Substitutions in an antibody Fv against an HxlR family regulator

The target is an HxlR family transcriptional regulator from Bacillales: MATFLYQDRTFECPVQLSMNVIMGKWKVLVLWHVLRRPRRYGELKRLIQGISHKVLAETLKSLEEDGFLLRIDFHENPPHVEYQLTDQGRELEPVLLALQQWGMRYKTESLT

The starting heavy and light chains, each numbered sequentially, are: VH: EVQLVESGGGLIQPGGSLRLSCAASGLTIRDHRMSWVRQAPGKGLEWVSVILYSGITFYADSVKGRFTISRDNSKNTLYLQMNSLRAEDTAVYYCARLLSPRGSWGQGTLVTVSS VL: DIQMTQSPSSLSASVGDRVTITCQASQDIFFFLNWYQQKPGKAPKLLIYDADILETGVPSRFSGSGSGTDFTFTISSLQPEDIATYYCQQDAVFPWTFGQGTRLEIK

All structures and binding effects here are computed predictions, not measurements.

Trial 1 puts leucine in place of heavy Phe58, which rests on target Leu97, and phenylalanine in place of light Ala92, which grazes target Gln100. The complex is predicted to hold about as before, so the start remains the working design. Phe92 packs against target Trp32 and Met104 while Leu58 loses contact, so gain and loss may cancel.

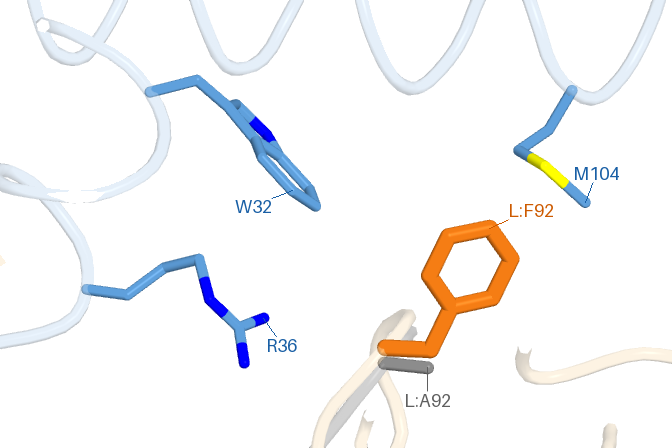
Phenylalanine in place of light Ala92 near target Trp32, Arg36 and Met104, with the old side chain gray, the new orange and the target blue. In every panel, a dashed line is a polar contact in that particular model; the description keeps to bonds found in a majority of the models.

Trial 2 puts phenylalanine in place of heavy Leu52, which touches target Glu93, and leucine in place of light Asp50, which pairs with target Arg36 and Arg39. The pair is predicted to be highly unfavorable for binding and is dropped. No reliable pose emerges, so crowding and lost salt bridges are only possible explanations.

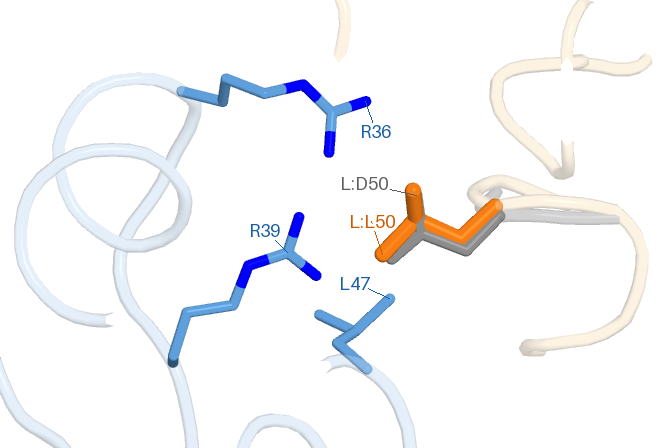
Leucine in place of light Asp50, overlaid on the earlier pose, with target Arg36, Arg39 and Leu47.

Trial 3 puts aspartate in place of heavy Ile56, which contacts target Pro94 and Leu97, and glutamate in place of light Tyr49, which touches target Arg37 and hydrogen-bonds to Glu43. Predicted binding is essentially unchanged, and neither is kept. The pose shifts, and Glu49 forms salt bridges with target Arg36 and Arg39, perhaps offsetting the packing Asp56 gives up.

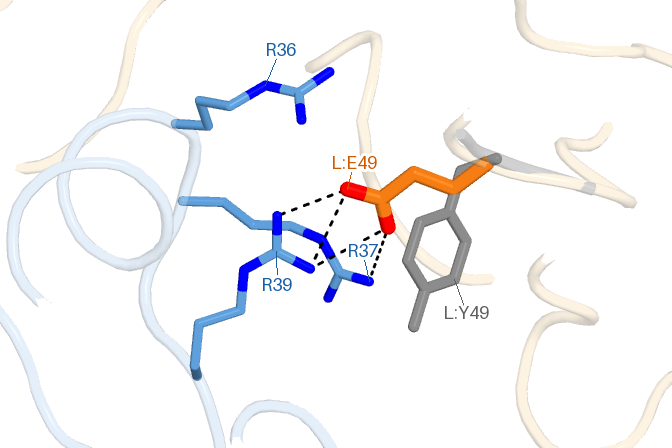
Glutamate in place of light Tyr49, with the old binder overlaid on the new pose, beside target Arg36, Arg37 and Arg39.

Trial 4 puts lysine in place of heavy Pro101, which has no lasting contact, and leucine in place of light Val93, which brushes target Gln100 and Met104. The binder is expected to grip about as tightly as the working design, which stays. Leu93 packs on target Met104. Lys101 pairs with target Glu82 but nears Arg40, where repulsion may cancel the attraction.

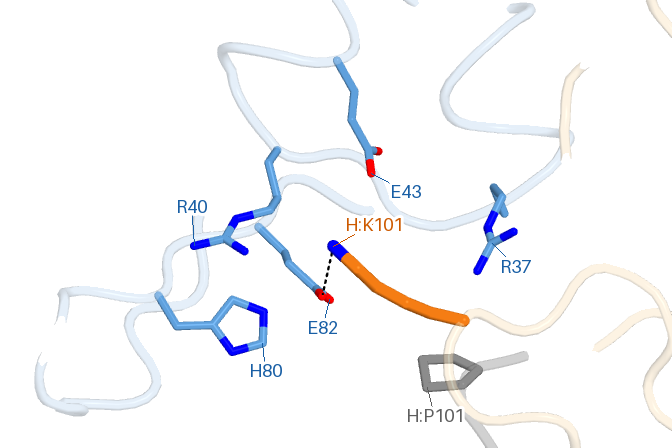
Lysine in place of heavy Pro101, with target Arg40, Glu43 and Glu82.

Trial 5 puts tyrosine in place of both heavy Pro101, still without a steady partner, and light Asp28, which skims target Lys107. Predicted affinity hardly moves, and neither is kept. Tyr101 packs on target Pro38 and Glu82 and hydrogen-bonds to Glu43 and the Arg40 backbone, while Tyr28 lies against target Lys107. These added contacts leave the tie unexplained.

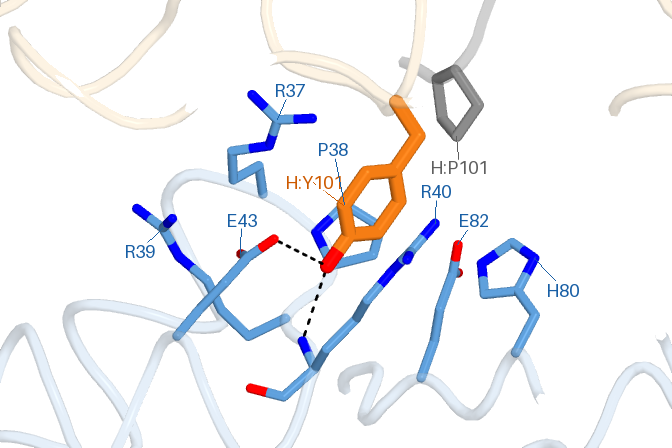
Tyrosine in place of heavy Pro101, with target Pro38, Arg40, Glu43 and Glu82.

Trial 6 puts aspartate in place of heavy Arg33, which touches target Leu35 and pairs with Glu93, and leucine in place of heavy Phe58, the neighbor of target Leu97. The variant is predicted to bind more loosely and is discarded. Asp33 faces target Glu93, probably turning attraction into repulsion, and Leu58 scarcely reaches target Leu97.

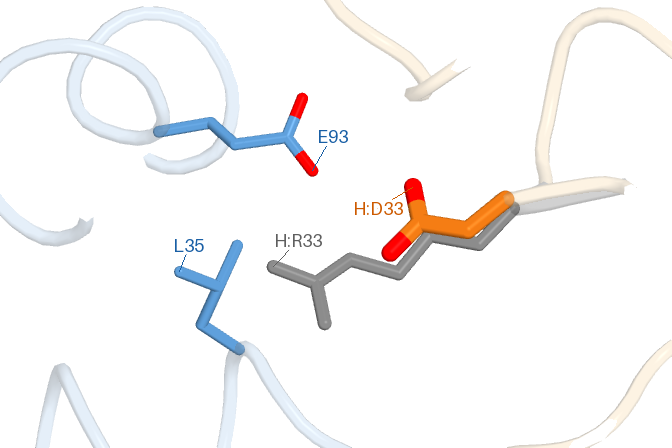
Aspartate in place of heavy Arg33, with target Leu35 and Glu93.

Trial 7 puts phenylalanine in place of light Asp52, which pairs with target Arg46, and leucine in place of light Ala92, near target Gln100. The modelled complex strengthens, and both enter the working design. Phe52 lies against target Arg46, while Leu92 packs on target Trp32 and Met104 and hydrogen-bonds through its backbone to Gln100. Covering nonpolar surface plausibly helps, as it may have with Phe92, but the two contributions cannot be separated.

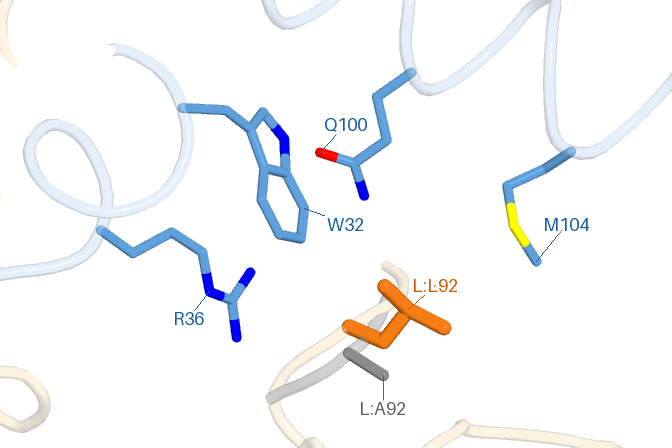
Leucine in place of light Ala92, with target Trp32, Gln100 and Met104.

Trial 8 puts lysine in place of heavy Arg33, the partner of target Glu93, and valine in place of heavy Tyr53, which packs on target Leu35, Arg90 and Glu93. The pair is computed to be unfavorable for binding and is dropped. Lys33 keeps the charge but not the salt bridge, and Val53 loses the packing on target Leu35 and Glu93. Both may be too short.

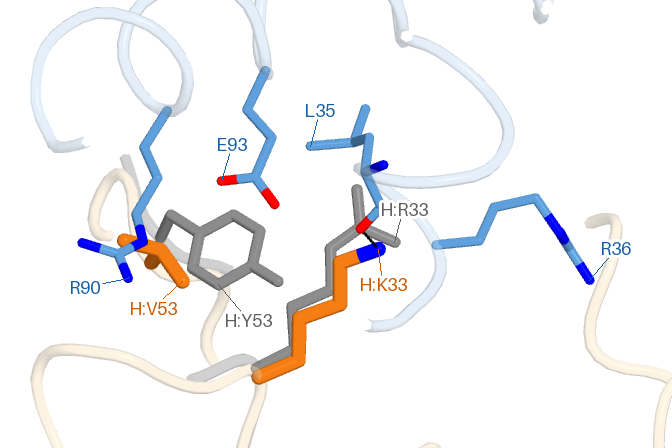
Valine in place of heavy Tyr53 and lysine in place of heavy Arg33, with target Leu35, Arg90 and Glu93.

Trial 9 puts tyrosine in place of heavy Leu52, beside target Glu93, and isoleucine in place of heavy Phe58, on target Leu97. Predicted binding weakens, so neither is kept. Tyr52 reaches target Leu97 as Ile58 withdraws, but heavy Arg33 loses its salt bridge to target Glu93. A ring at position 52 may disturb its neighbors.

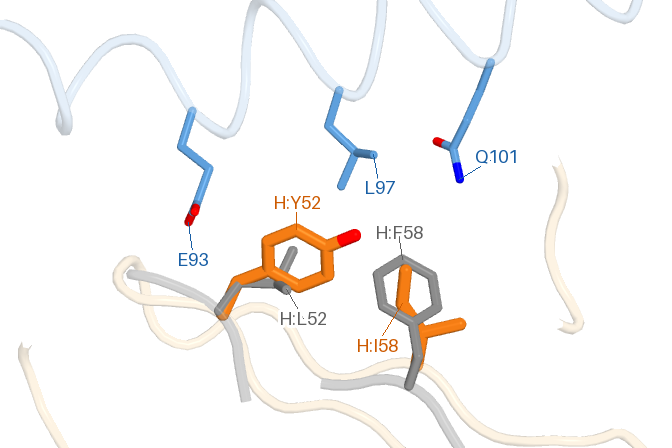
Tyrosine in place of heavy Leu52 and isoleucine in place of heavy Phe58, with target Glu93, Leu97 and Gln101.

Trial 10 puts tryptophan in place of heavy Arg33, still paired with target Glu93, and glutamine in place of heavy Leu99, which touches target Arg36. The binder is expected to grip more tightly, and both are carried forward. Trp33 packs on target Leu35 and hydrogen-bonds to Glu93, while Gln99 hydrogen-bonds to the target backbone at Leu35 and Arg36. Either may drive the gain, but position 33 apparently can serve target Glu93 without a positive charge.

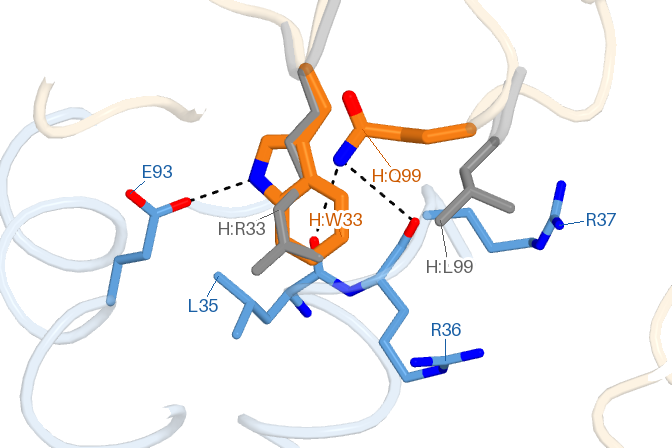
Glutamine in place of heavy Leu99 and tryptophan in place of heavy Arg33, with target Leu35, Arg36 and Glu93.

Trial 11 puts tryptophan in place of light Phe31, which rests on target Leu47, and phenylalanine in place of light Tyr49, which packs on target Arg37 and Glu43 and hydrogen-bonds to the latter. The prediction is a loss of affinity, and both are dropped. Trp31 moves to target Gln49, Phe49 lacks the hydrogen-bonding hydroxyl, and heavy Arg102 parts from target Glu82. Unlike with Glu49, no new salt bridges appear to compensate.

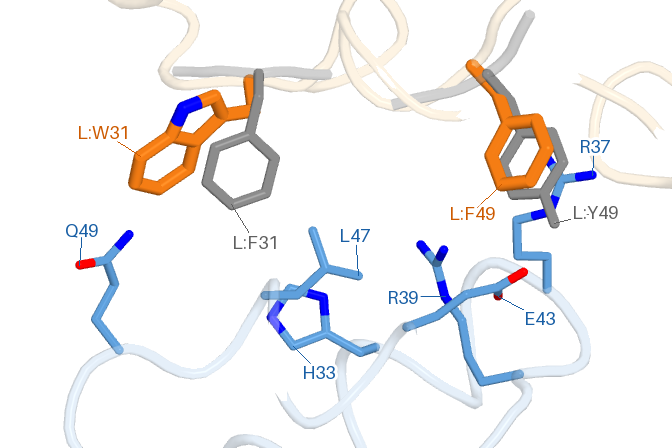
Phenylalanine in place of light Tyr49 and tryptophan in place of light Phe31, with target Arg37, Glu43, Leu47 and Gln49.

Trial 12 puts methionine in place of light Phe31, on target Leu47, and tyrosine in place of light Phe32, which contacts target Trp32, His33 and Arg36. Predicted binding is on par with the working design, which stays. Met31 only grazes target Leu47. Tyr32 gains a hydrogen bond to target Trp32 but packs less widely, seemingly an even trade.

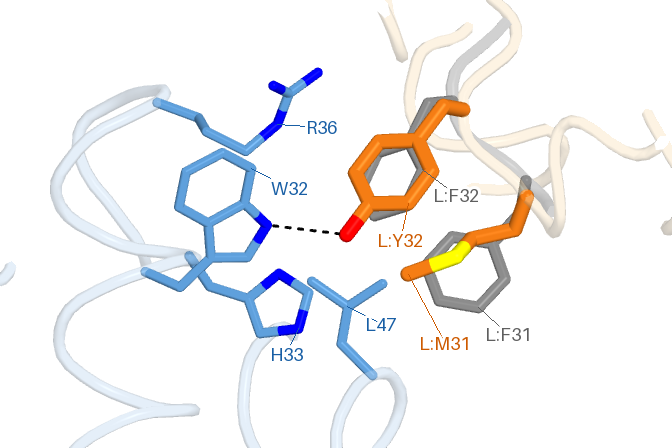
Tyrosine in place of light Phe32 and methionine in place of light Phe31, with target Trp32, His33, Arg36 and Leu47.

Trial 13 puts threonine in place of heavy Ser54, which hydrogen-bonds to target Glu93 and touches Pro94, and valine in place of light Phe31, on target Leu47. The complex is predicted to strengthen, and both are kept. Thr54 retains the hydrogen bonds and now packs on target Glu93, possibly helped by its extra methyl. Val31 hardly meets target Leu47, suggesting that contact is dispensable.

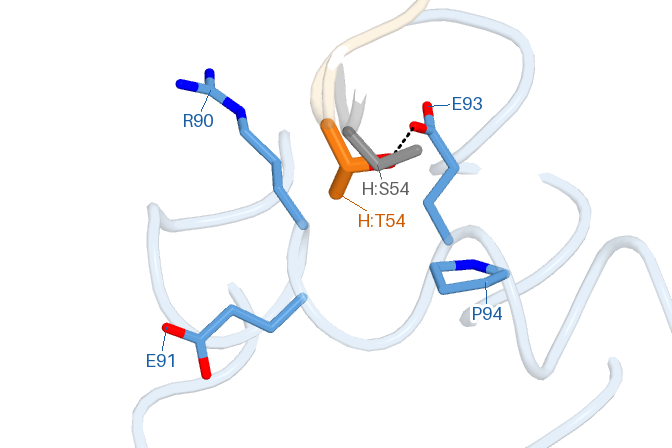
Threonine in place of heavy Ser54, with target Arg90, Glu93 and Pro94.

Trial 14 puts glycine in place of heavy Tyr53, which covers target Leu35, Arg90 and Glu93, and arginine in place of heavy Pro101, now against target Pro38. The pair is predicted to be unfavorable for binding and is discarded. Gly53 keeps only a backbone hydrogen bond to target Glu93, Arg101 makes glancing contacts, and heavy Arg102 loses target Glu82. As in trial 8, the missing ring is a likely contributor.

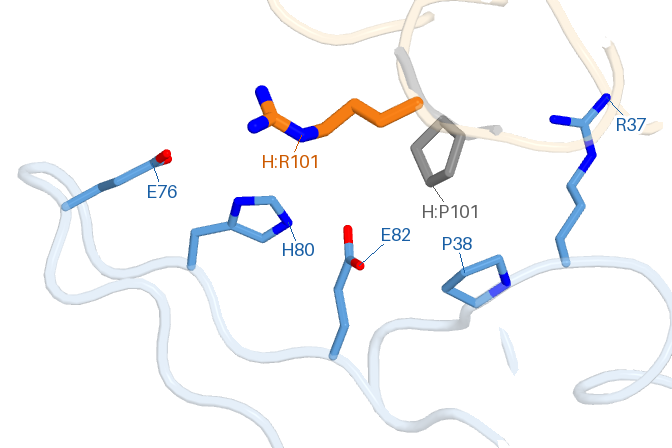
Arginine in place of heavy Pro101, with target Pro38, His80 and Glu82.

Trial 15 puts tyrosine in place of heavy Asp31, which pairs with target Arg90, and histidine in place of heavy Leu52, against target Glu93. Predicted binding is far weaker, and neither is kept. His52 hydrogen-bonds to target Glu93, but Tyr31 forfeits the salt bridge, and heavy Trp33 and Tyr53 both leave target Leu35. That wider disruption probably outweighs the new bond.

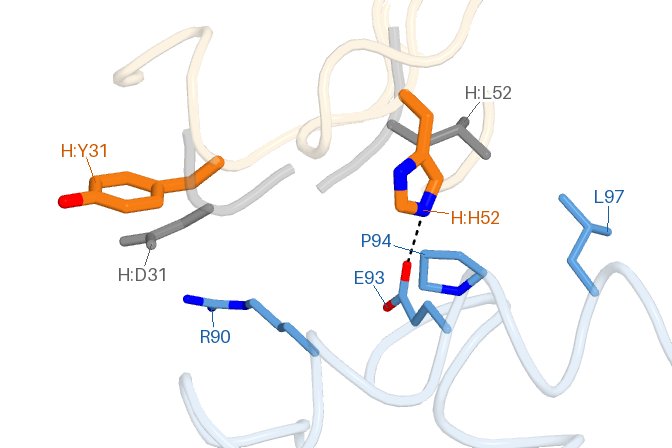
Histidine in place of heavy Leu52 and tyrosine in place of heavy Asp31, with target Arg90, Glu93 and Pro94.

The best design comes from trial 13, with a confidently modelled interface and far better predicted binding than the start. It carries heavy Trp33, Thr54 and Gln99 and light Val31, Phe52 and Leu92: VH: EVQLVESGGGLIQPGGSLRLSCAASGLTIRDHWMSWVRQAPGKGLEWVSVILYTGITFYADSVKGRFTISRDNSKNTLYLQMNSLRAEDTAVYYCARLQSPRGSWGQGTLVTVSS VL: DIQMTQSPSSLSASVGDRVTITCQASQDIFVFLNWYQQKPGKAPKLLIYDAFILETGVPSRFSGSGSGTDFTFTISSLQPEDIATYYCQQDLVFPWTFGQGTRLEIK

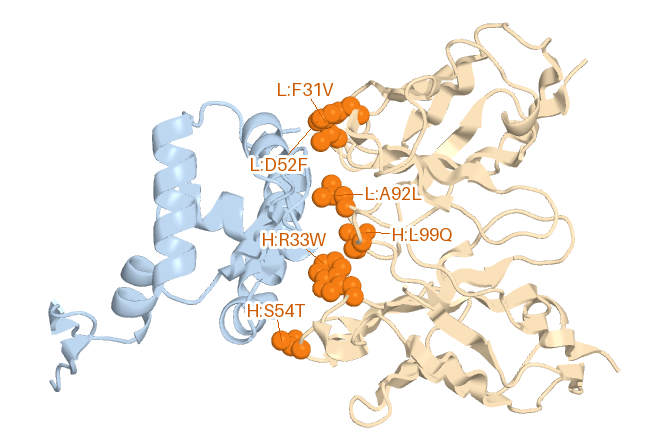
The final complex, with the target pale blue, the binder pale orange and side chains that differ from the start as orange spheres.

On the heavy chain, the predictions favor surrounding target Leu35 and Glu93 with packing and hydrogen bonds: aromatics at 33 and 53, leucine at 52, threonine at 54 and glutamine at 99. Heavy Asp31 and Arg102 supply opposite charges for target Arg90 and Glu82. On the light chain, they favor leucine at 92 against target Trp32 and Met104, rings at 32 and 52 against target Arg36 and Arg46, Tyr49 bonded to target Glu43, and aspartates at 50 and 91 for target Arg36, Arg37 and Arg39.

They argue against rings at heavy 52, small residues at heavy 53, aspartate or lysine at heavy 33, and removing the charge of heavy Asp31 or light Asp50, while new contacts from heavy 101 bring no evident benefit. Because every substitution comes with a partner, each of these preferences remains an inference.